# A Nanobody Against a Salinibacter Acetyltransferase

The surface covered by the starting nanobody consisted of a loop rich in ring-shaped side chains, the helix following it, and a stretch near the C-terminus. It belonged to a GCN5-related N-acetyltransferase from Salinibacter, possibly a single domain of that protein. Nothing was measured in a laboratory: every structure and every effect was computed by a predictive model.

Target sequence: MTRQELNDEIEHLAKEVLPERAQQENYPVHFDHCFLRIAYDATVGGKWDESIDRPFKDNASTDQLETAKQRLEQMVEDPDLCHRLNEKSLEYR

Starting nanobody: QVQLQESGGGLVQPGGSLRLSCAASGTITRLNEMGWYRQAPGKERELVASIEARDLTYYAESVEGRFTISRDNVKNTLYLQMNSLKPEDTAMYYCRDGYTGSWGQGTQVTVSS

Predicted starting complex, target first:
């Protein structure tokens, strides 16, 4: 996928898919930027903006964008994974 | 069910300050994930700031450095301190509980020279 296609999918997952799922299932967060934080932190294994300049969409590598998209997709199907990744994300901060 | 009531809006000159409050009542157990949103005429409602677990905060780029979100879990009240206000900040401001998805009724902020 191109950089633009990856960023479009990431935005769709965080702004539309996950917030809707979080109103129906037990997720730890409900806001789009929260899901992005979780996915980005999981992608870099730390507080993401300490290693990648803001915004992530412009400064992350294509491999990092693919990984972030995969984490968001996994969180759609697995709320427990979202809980575990959120706990890690909060620990980095 | 949770009920949210905003207050503190008003008319202010550019460069001025306002402090918004959002009182939460009902069956709310804590203010664990809360946000302030705003909606200007003809625009979509947008997230301005949020606060979640461990006091982790987020700010829209347009307000970062000027606005501060905070909460008082004893009073079940969410706050938005707004400094260096600009005409572009004119909007109806709403608080939202992330867990329930509930919205307040809103408080108007008007920044006019």
């Amino acid at each position: 996928m191109t950089r633009q296609e990856l960023n479009d999918e990431i935005e769709h997952l965080a702004k539309e898919v996950l917030p809707e799922r979080a109103q129906q299932e037990n997720y730890p967060v409900h806001f789009d930027h929260c899901f992005l934080r979780i996915a980005y932190d999981a992608t870099v294994g730390g507080k993401w903006d300490e290693s990648i300049d803001r915004p992530f969409k412009d400064n992350a590598s294509t491999d990092q964008l693919e990984t972030a998209k995969q984490r968001l997709e996994q969180m759609v199907e697995d709320p427990d994974l979202c809980h575990r990744l959120n706990e890690k994300s909060l620990e980095y901060r | 069910q949770v009920q949210l009531q905003e207050s503190g809006g008003g008319l202010v000159q550019p460069g001025g300050s306002l402090r918004l409050s959002c009182a939460a009542s009902g069956t709310i157990t804590r203010l664990n994930e809360m946000g302030w949103y705003r909606q200007a005429p003809g625009k979509e409602r947008e997230l301005v700031a949020s606060i979640e677990a461990r006091d982790l905060t987020y700010y829209a780029e347009s307000v970062e450095g000027r606005f501060t979100i905070s909460r008082d879990n004893v009073k079940n009240t969410l706050y938005l301190q707004m400094n260096s206000l600009k005409p572009e900040d004119t909007a109806m401001y709403y608080c939202r509980d992330g867990y329930t998805g509930s919205w307040g009724q809103g408080t108007q902020v008007t920044v006019s020279s």

Numbering runs sequentially along each chain rather than by an antibody scheme. Mutations always refer to the binder, whose three binding loops are CDR1, CDR2 and CDR3. Each design was made from the running best and compared with it.

## E33T/M34T

The verdict on E33T/M34T was a large predicted loss. In CDR1, Glu33 had rested against target Val29, His30 and Phe31, hydrogen bonding to His30 and the loop backbone, while Met34 only grazed Phe31. The variant could not be placed confidently. Threonine may be too short to replace the carboxylate, although either mutation could have been responsible.

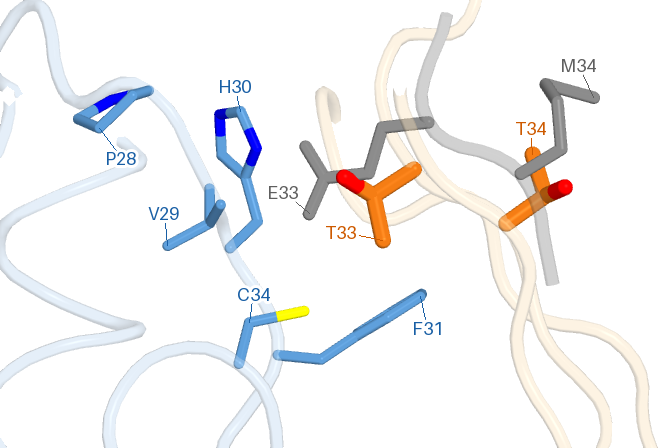
E33T/M34T is shown near target Val29, His30 and Phe31, with old side chains gray, new ones orange and target residues blue. Here and below, any dashes link polar atoms that lie close in one sampled model; some don't hold up in repeat predictions, and the text doesn't count them.

## M34F/G101T

Predicted binding by the M34F/G101T variant trailed that of the running best. Position 34 still only brushed target Phe31, and position 101 in CDR3 only brushed target Gln23. The larger side chains gained nothing, and the contacts did not explain the loss.

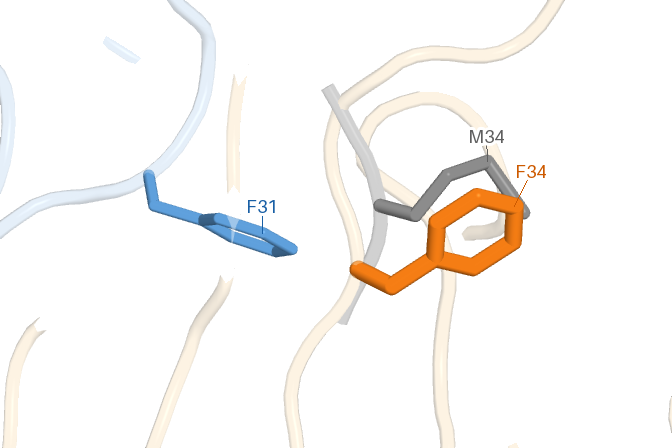
M34F is shown beside target Phe31.

## A53F/R54W

A53F/R54W appeared to impair binding in the model. In CDR2, Phe53 lost alanine's faint contact with target Leu90, and Trp54 barely reached that leucine, which arginine had lain against. Binder Glu52 gained contact with target Cys34. Rigid rings may fit here less well than a methyl group and a flexible chain.

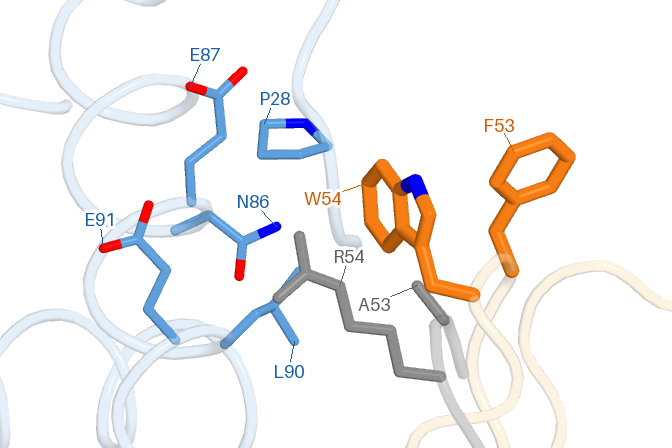
A53F/R54W is shown near target Asn86, Glu87 and Leu90.

## S50V/E52K

Given S50V/E52K, the variant was expected to fall far short of the running best. In CDR2, Ser50 had touched target Phe31 and hydrogen bonded to target His33, while Glu52 formed a salt bridge with target Arg37. No reliable pose emerged. Valine lacks the hydroxyl and lysine reverses the charge, so either could plausibly have disrupted the site.

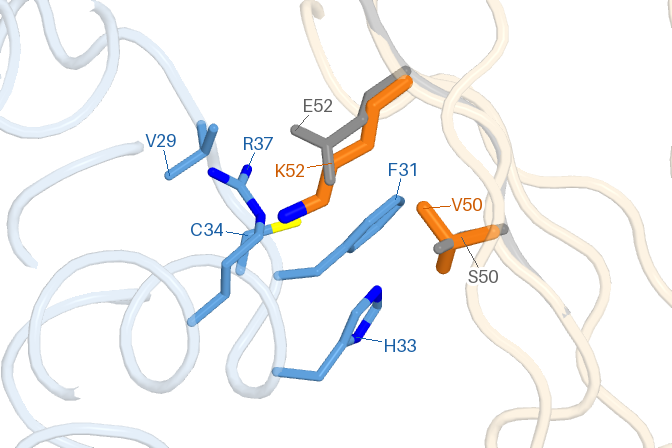
S50V/E52K, laid onto the earlier design's pose, is shown near target Phe31, His33 and Arg37.

## G35L/Y58R

G35L/Y58R in the binder greatly weakened predicted binding. Gly35 in CDR1 had just reached target Phe31, and Tyr58 in CDR2 had leaned on target His33. The model found no dependable arrangement. Leucine may have crowded the phenylalanine, or arginine may have been unwelcome among the target's own arginines.

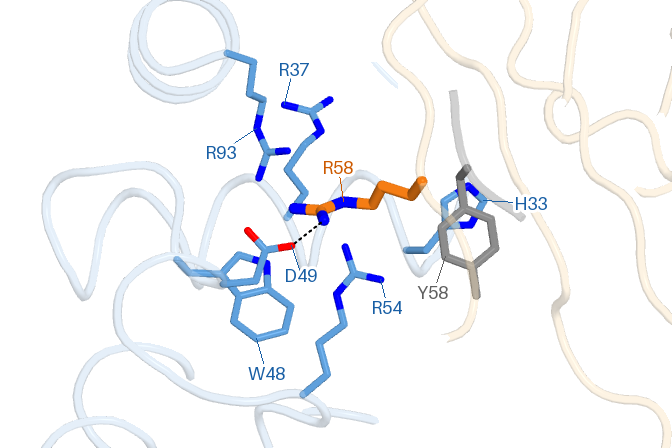
Y58R is shown near target His33, Arg37, Arg54 and Arg93.

## T29S/Y99R

The binder with T29S/Y99R was a predicted hit comparable to the running best. Position 29 in CDR1 had no lasting target contact before or after. In CDR3, Arg99 lay against target His30 as tyrosine had, suggesting that this contact did not require an aromatic ring.

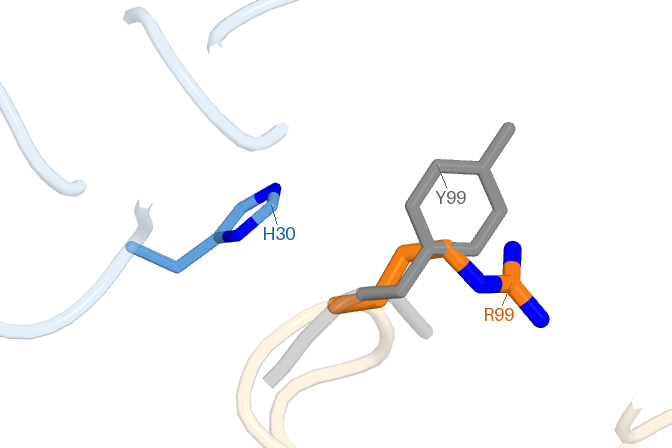
Y99R is shown beside target His30.

## L31I/G35A

L31I/G35A was judged beneficial to predicted binding and became the running best. Position 31 in CDR1 made no persistent contact, but Ala35 settled against target Phe31, which glycine had only skimmed. Binder Ser50 shifted its packing from Phe31 to target His33, binder Leu56 reached target Leu90, and binder Tyr58 hydrogen bonded to target Arg54. A methyl group may have filled a gap too small for the earlier leucine, though Ile31 could have contributed indirectly.

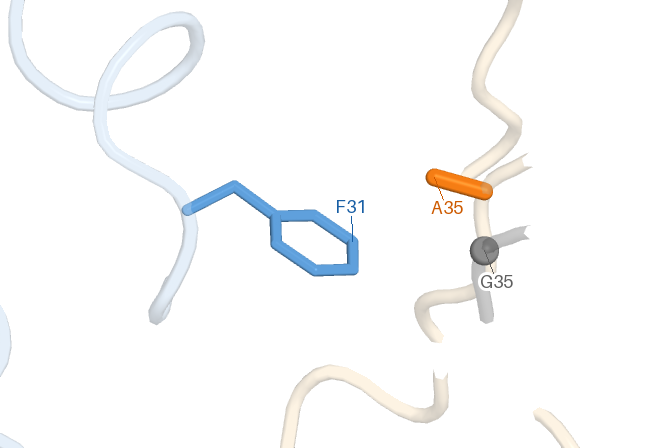
G35A is shown beside target Phe31.

## Y99L/G101R

Predicted binding by the Y99L/G101R variant surpassed that of the running best, and both mutations were kept. Leu99 preserved tyrosine's contact with target His30 and its backbone hydrogen bond to target Gln23. Arg101 lay along Gln23, where glycine had made no stable contact. Its long chain plausibly extended the interface, but the two effects were not separated.

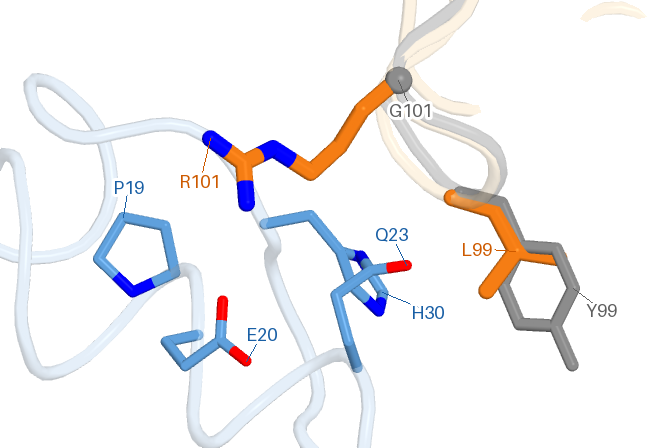
Y99L/G101R is shown near target Glu20, Gln23 and His30.

## S50R/L99M

S50R/L99M appeared to impair modelled binding severely, leaving the pose uncertain. Ser50 had nestled against target His33 and hydrogen bonded to it, while Leu99 had engaged target Gln23 and His30. Since position 99 had accepted quite different side chains, a bulky arginine in serine's small space was the likelier cause.

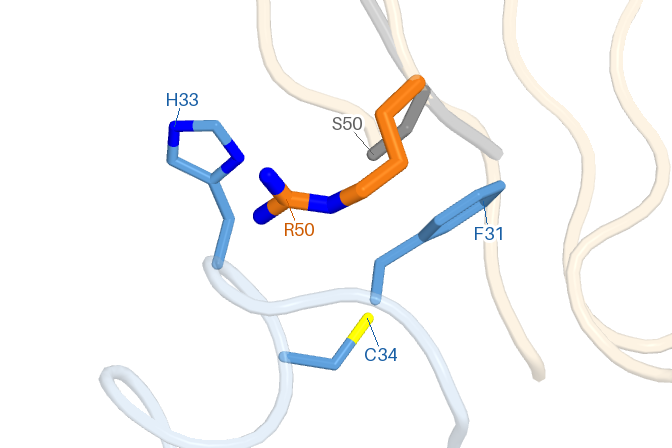
S50R is shown near target Phe31, His33 and Cys34.

## E33D/T100S

Given E33D/T100S, the variant was expected to surpass the running best, and it took over that role. Asp33 still lay against target Val29, His30 and Phe31 and kept the hydrogen bonds to His30, but lost the one to the Phe31 backbone. In CDR3, Ser100 made a backbone hydrogen bond to target Gln23, where threonine had no consistent contact.

Binder Glu52 also reached target Cys34. Binder Ser50 stopped packing against target His33, and binder Tyr58 and Tyr59 lost hydrogen bonds to target Arg54. The smaller side chains may have let the nanobody seat differently.

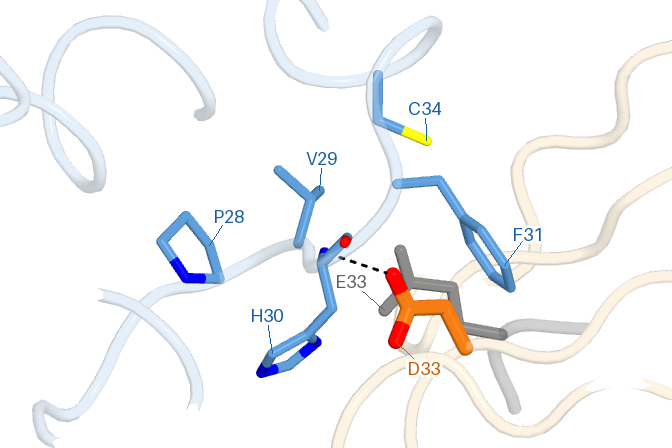
E33D is shown near target Val29, His30 and Phe31.

## T29S/A53W

T29S/A53W in the binder weakened predicted binding. Neither position held a target contact before or after, so the contacts offered no explanation. T29S had appeared earlier in a neutral pair, which cast suspicion on the tryptophan, perhaps through an effect on CDR2 shape.

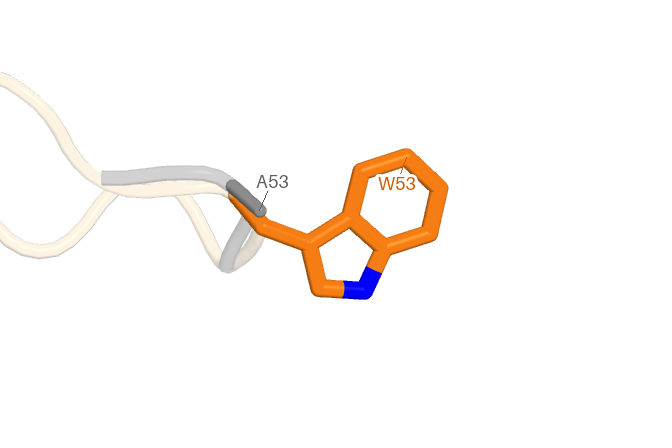
A53W is shown with no target residue close enough to be drawn.

## E52W/Y58W

The binder with E52W/Y58W was a much weaker predicted hit than the running best. Trp52 touched target Cys34 and Arg37 but could not form glutamate's salt bridge. Trp58 gave up target His33 for a glancing contact with target Arg54. Binder Leu56 lost Arg37, and binder Ser100 lost its bond to target Gln23. A new salt bridge from binder Arg101 to target Glu20 and renewed Ser50 packing against His33 evidently did not compensate.

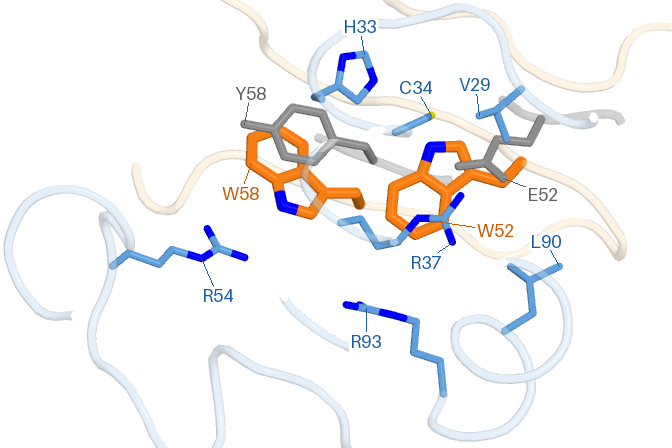
E52W/Y58W is shown near target His33, Cys34, Arg37 and Arg54.

## L56R/R101N

L56R/R101N was rated highly detrimental to predicted binding. Leu56 in CDR2 had fitted against target Arg37, Leu90 and Arg93. Arginine kept the latter two contacts but put a positive charge near Arg93, a likely source of repulsion. Asn101 still met target Gln23. Elsewhere, binder Glu52, Arg54 and Ser100 lost their respective contacts with target Cys34, Leu90 and Gln23.

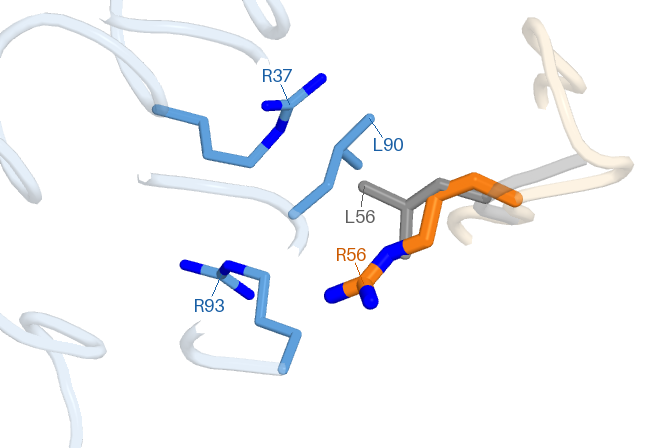
L56R is shown near target Arg37, Leu90 and Arg93.

## D33E/R54Y

Predicted binding by the D33E/R54Y variant fell behind that of the running best. Glu33 restored the bond to the target Phe31 backbone, and the other contact changes seen with E33D/T100S also reversed, although Ser100 remained. This suggested that side-chain length at position 33 influenced the seating. Tyr54 kept contact with target Leu90 but lacked the salt bridge that binder Arg54 now made with target Glu87. Either change could have been costly.

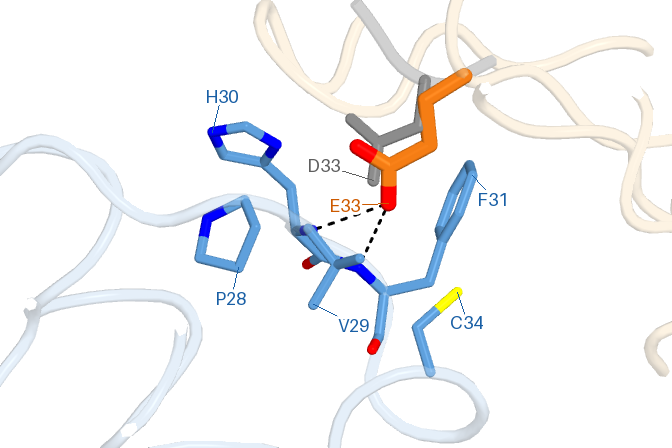
D33E is shown near target Val29, His30 and Phe31.

## E52P/S100Y

E52P/S100Y appeared to impair binding sharply in the model. Pro52 lost the salt bridge to target Arg37 and scarcely reached target Cys34, while Tyr100 only grazed target Gln23, without serine's backbone bond. Binder Asp55 took up Arg37 and touched target Val29, and binder Ser50 met target Phe31, but binder Arg54 lost target Glu87 and Leu90. Proline's constrained backbone may have reshaped CDR2.

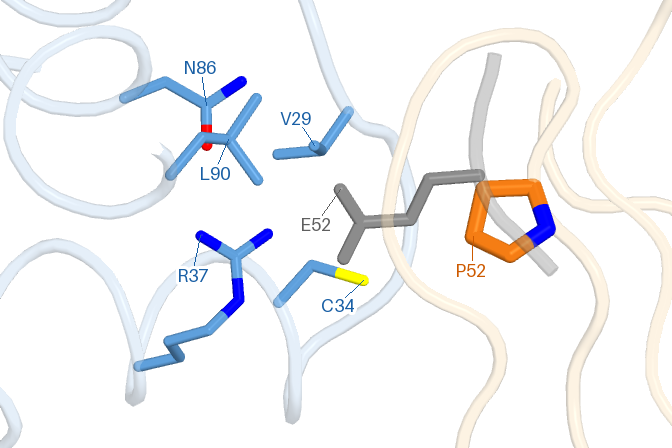
E52P is shown near target Val29, Cys34 and Arg37.

## N32Q/R101Y

Given N32Q/R101Y, binding was expected to fall well below that of the running best. Gln32 in CDR1 lost asparagine's light touch on target His30. Tyr101 stayed against target Gln23, but binder Ser100 lost its bond there and binder Glu52 left target Cys34. Removing a positive charge near target Glu20 may have mattered, though these modest changes did not fully explain so large a drop.

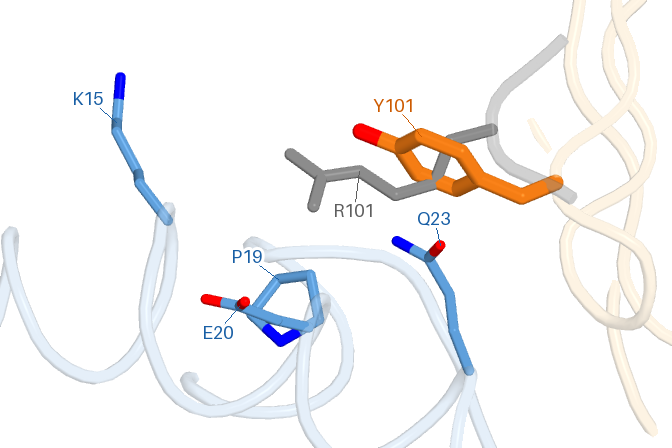
R101Y is shown near target Glu20 and Gln23.

## D97E/S100D

D97E/S100D in the binder weakened predicted binding. Position 97 in CDR3 remained in marginal contact with target Phe31. Asp100 lost the backbone bond to target Gln23, and binder Glu52 lost target Cys34. Because the bond used the backbone, the new side chains probably acted through loop position.

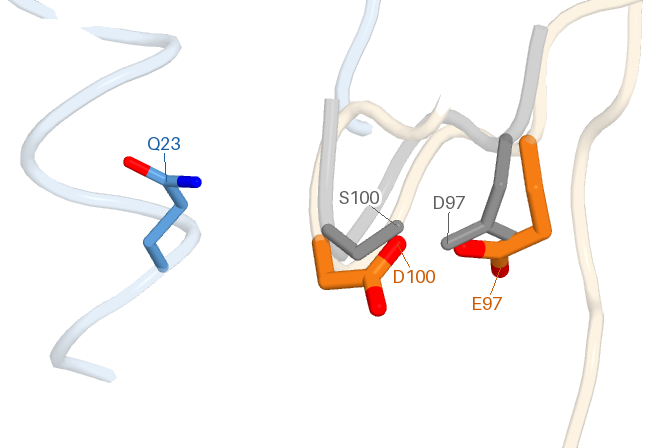
D97E/S100D is shown with target Gln23.

## The final design

The best design overall was the one produced by E33D/T100S. It carried L31I/E33D/G35A/Y99L/T100S/G101R, had a confidently modelled interface, and was predicted to bind far better than the starting nanobody.

Final nanobody: QVQLQESGGGLVQPGGSLRLSCAASGTITRINDMAWYRQAPGKERELVASIEARDLTYYAESVEGRFTISRDNVKNTLYLQMNSLKPEDTAMYYCRDGLSRSWGQGTQVTVSS

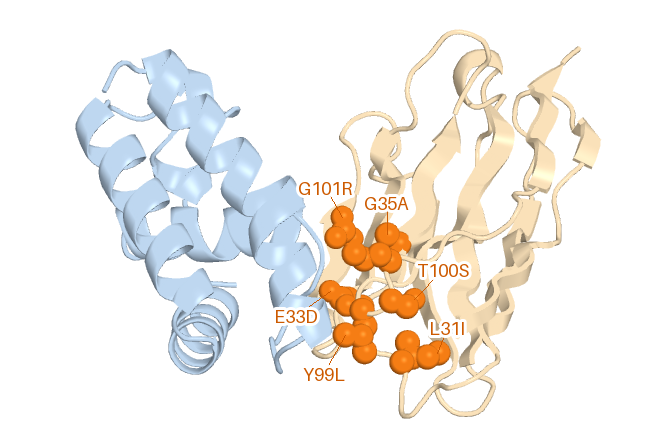
The final complex is shown with the target pale blue, the binder pale orange and side chains that differ from the start as orange spheres.

## What the predictions favor

Because mutations came in pairs, preferences at single positions remain inferences. Against the target's Val29–Phe31 loop, the predictions favored a carboxylate at binder position 33, with aspartate in the best design, and a small alanine at 35. Binder Arg96 also lay against Phe31. Target His33 was held by binder Leu47 in the framework, Tyr58 and the small, hydrogen-bonding Ser50.

In CDR2, the predictions favored complementary charges: binder Glu52 for target Arg37, and binder Arg54 for target Glu87. Uncharged Leu56 suited the patch formed by target Arg37, Leu90 and Arg93. In CDR3, position 99 accepted varied side chains against target His30, while a small Ser100 and a long, positive Arg101 suited the area around target Gln23.

The predictions argued against removing the acid at 33 or 52, enlarging Ser50, placing positive charge at 56 or 58, and introducing large rings at 52 through 54.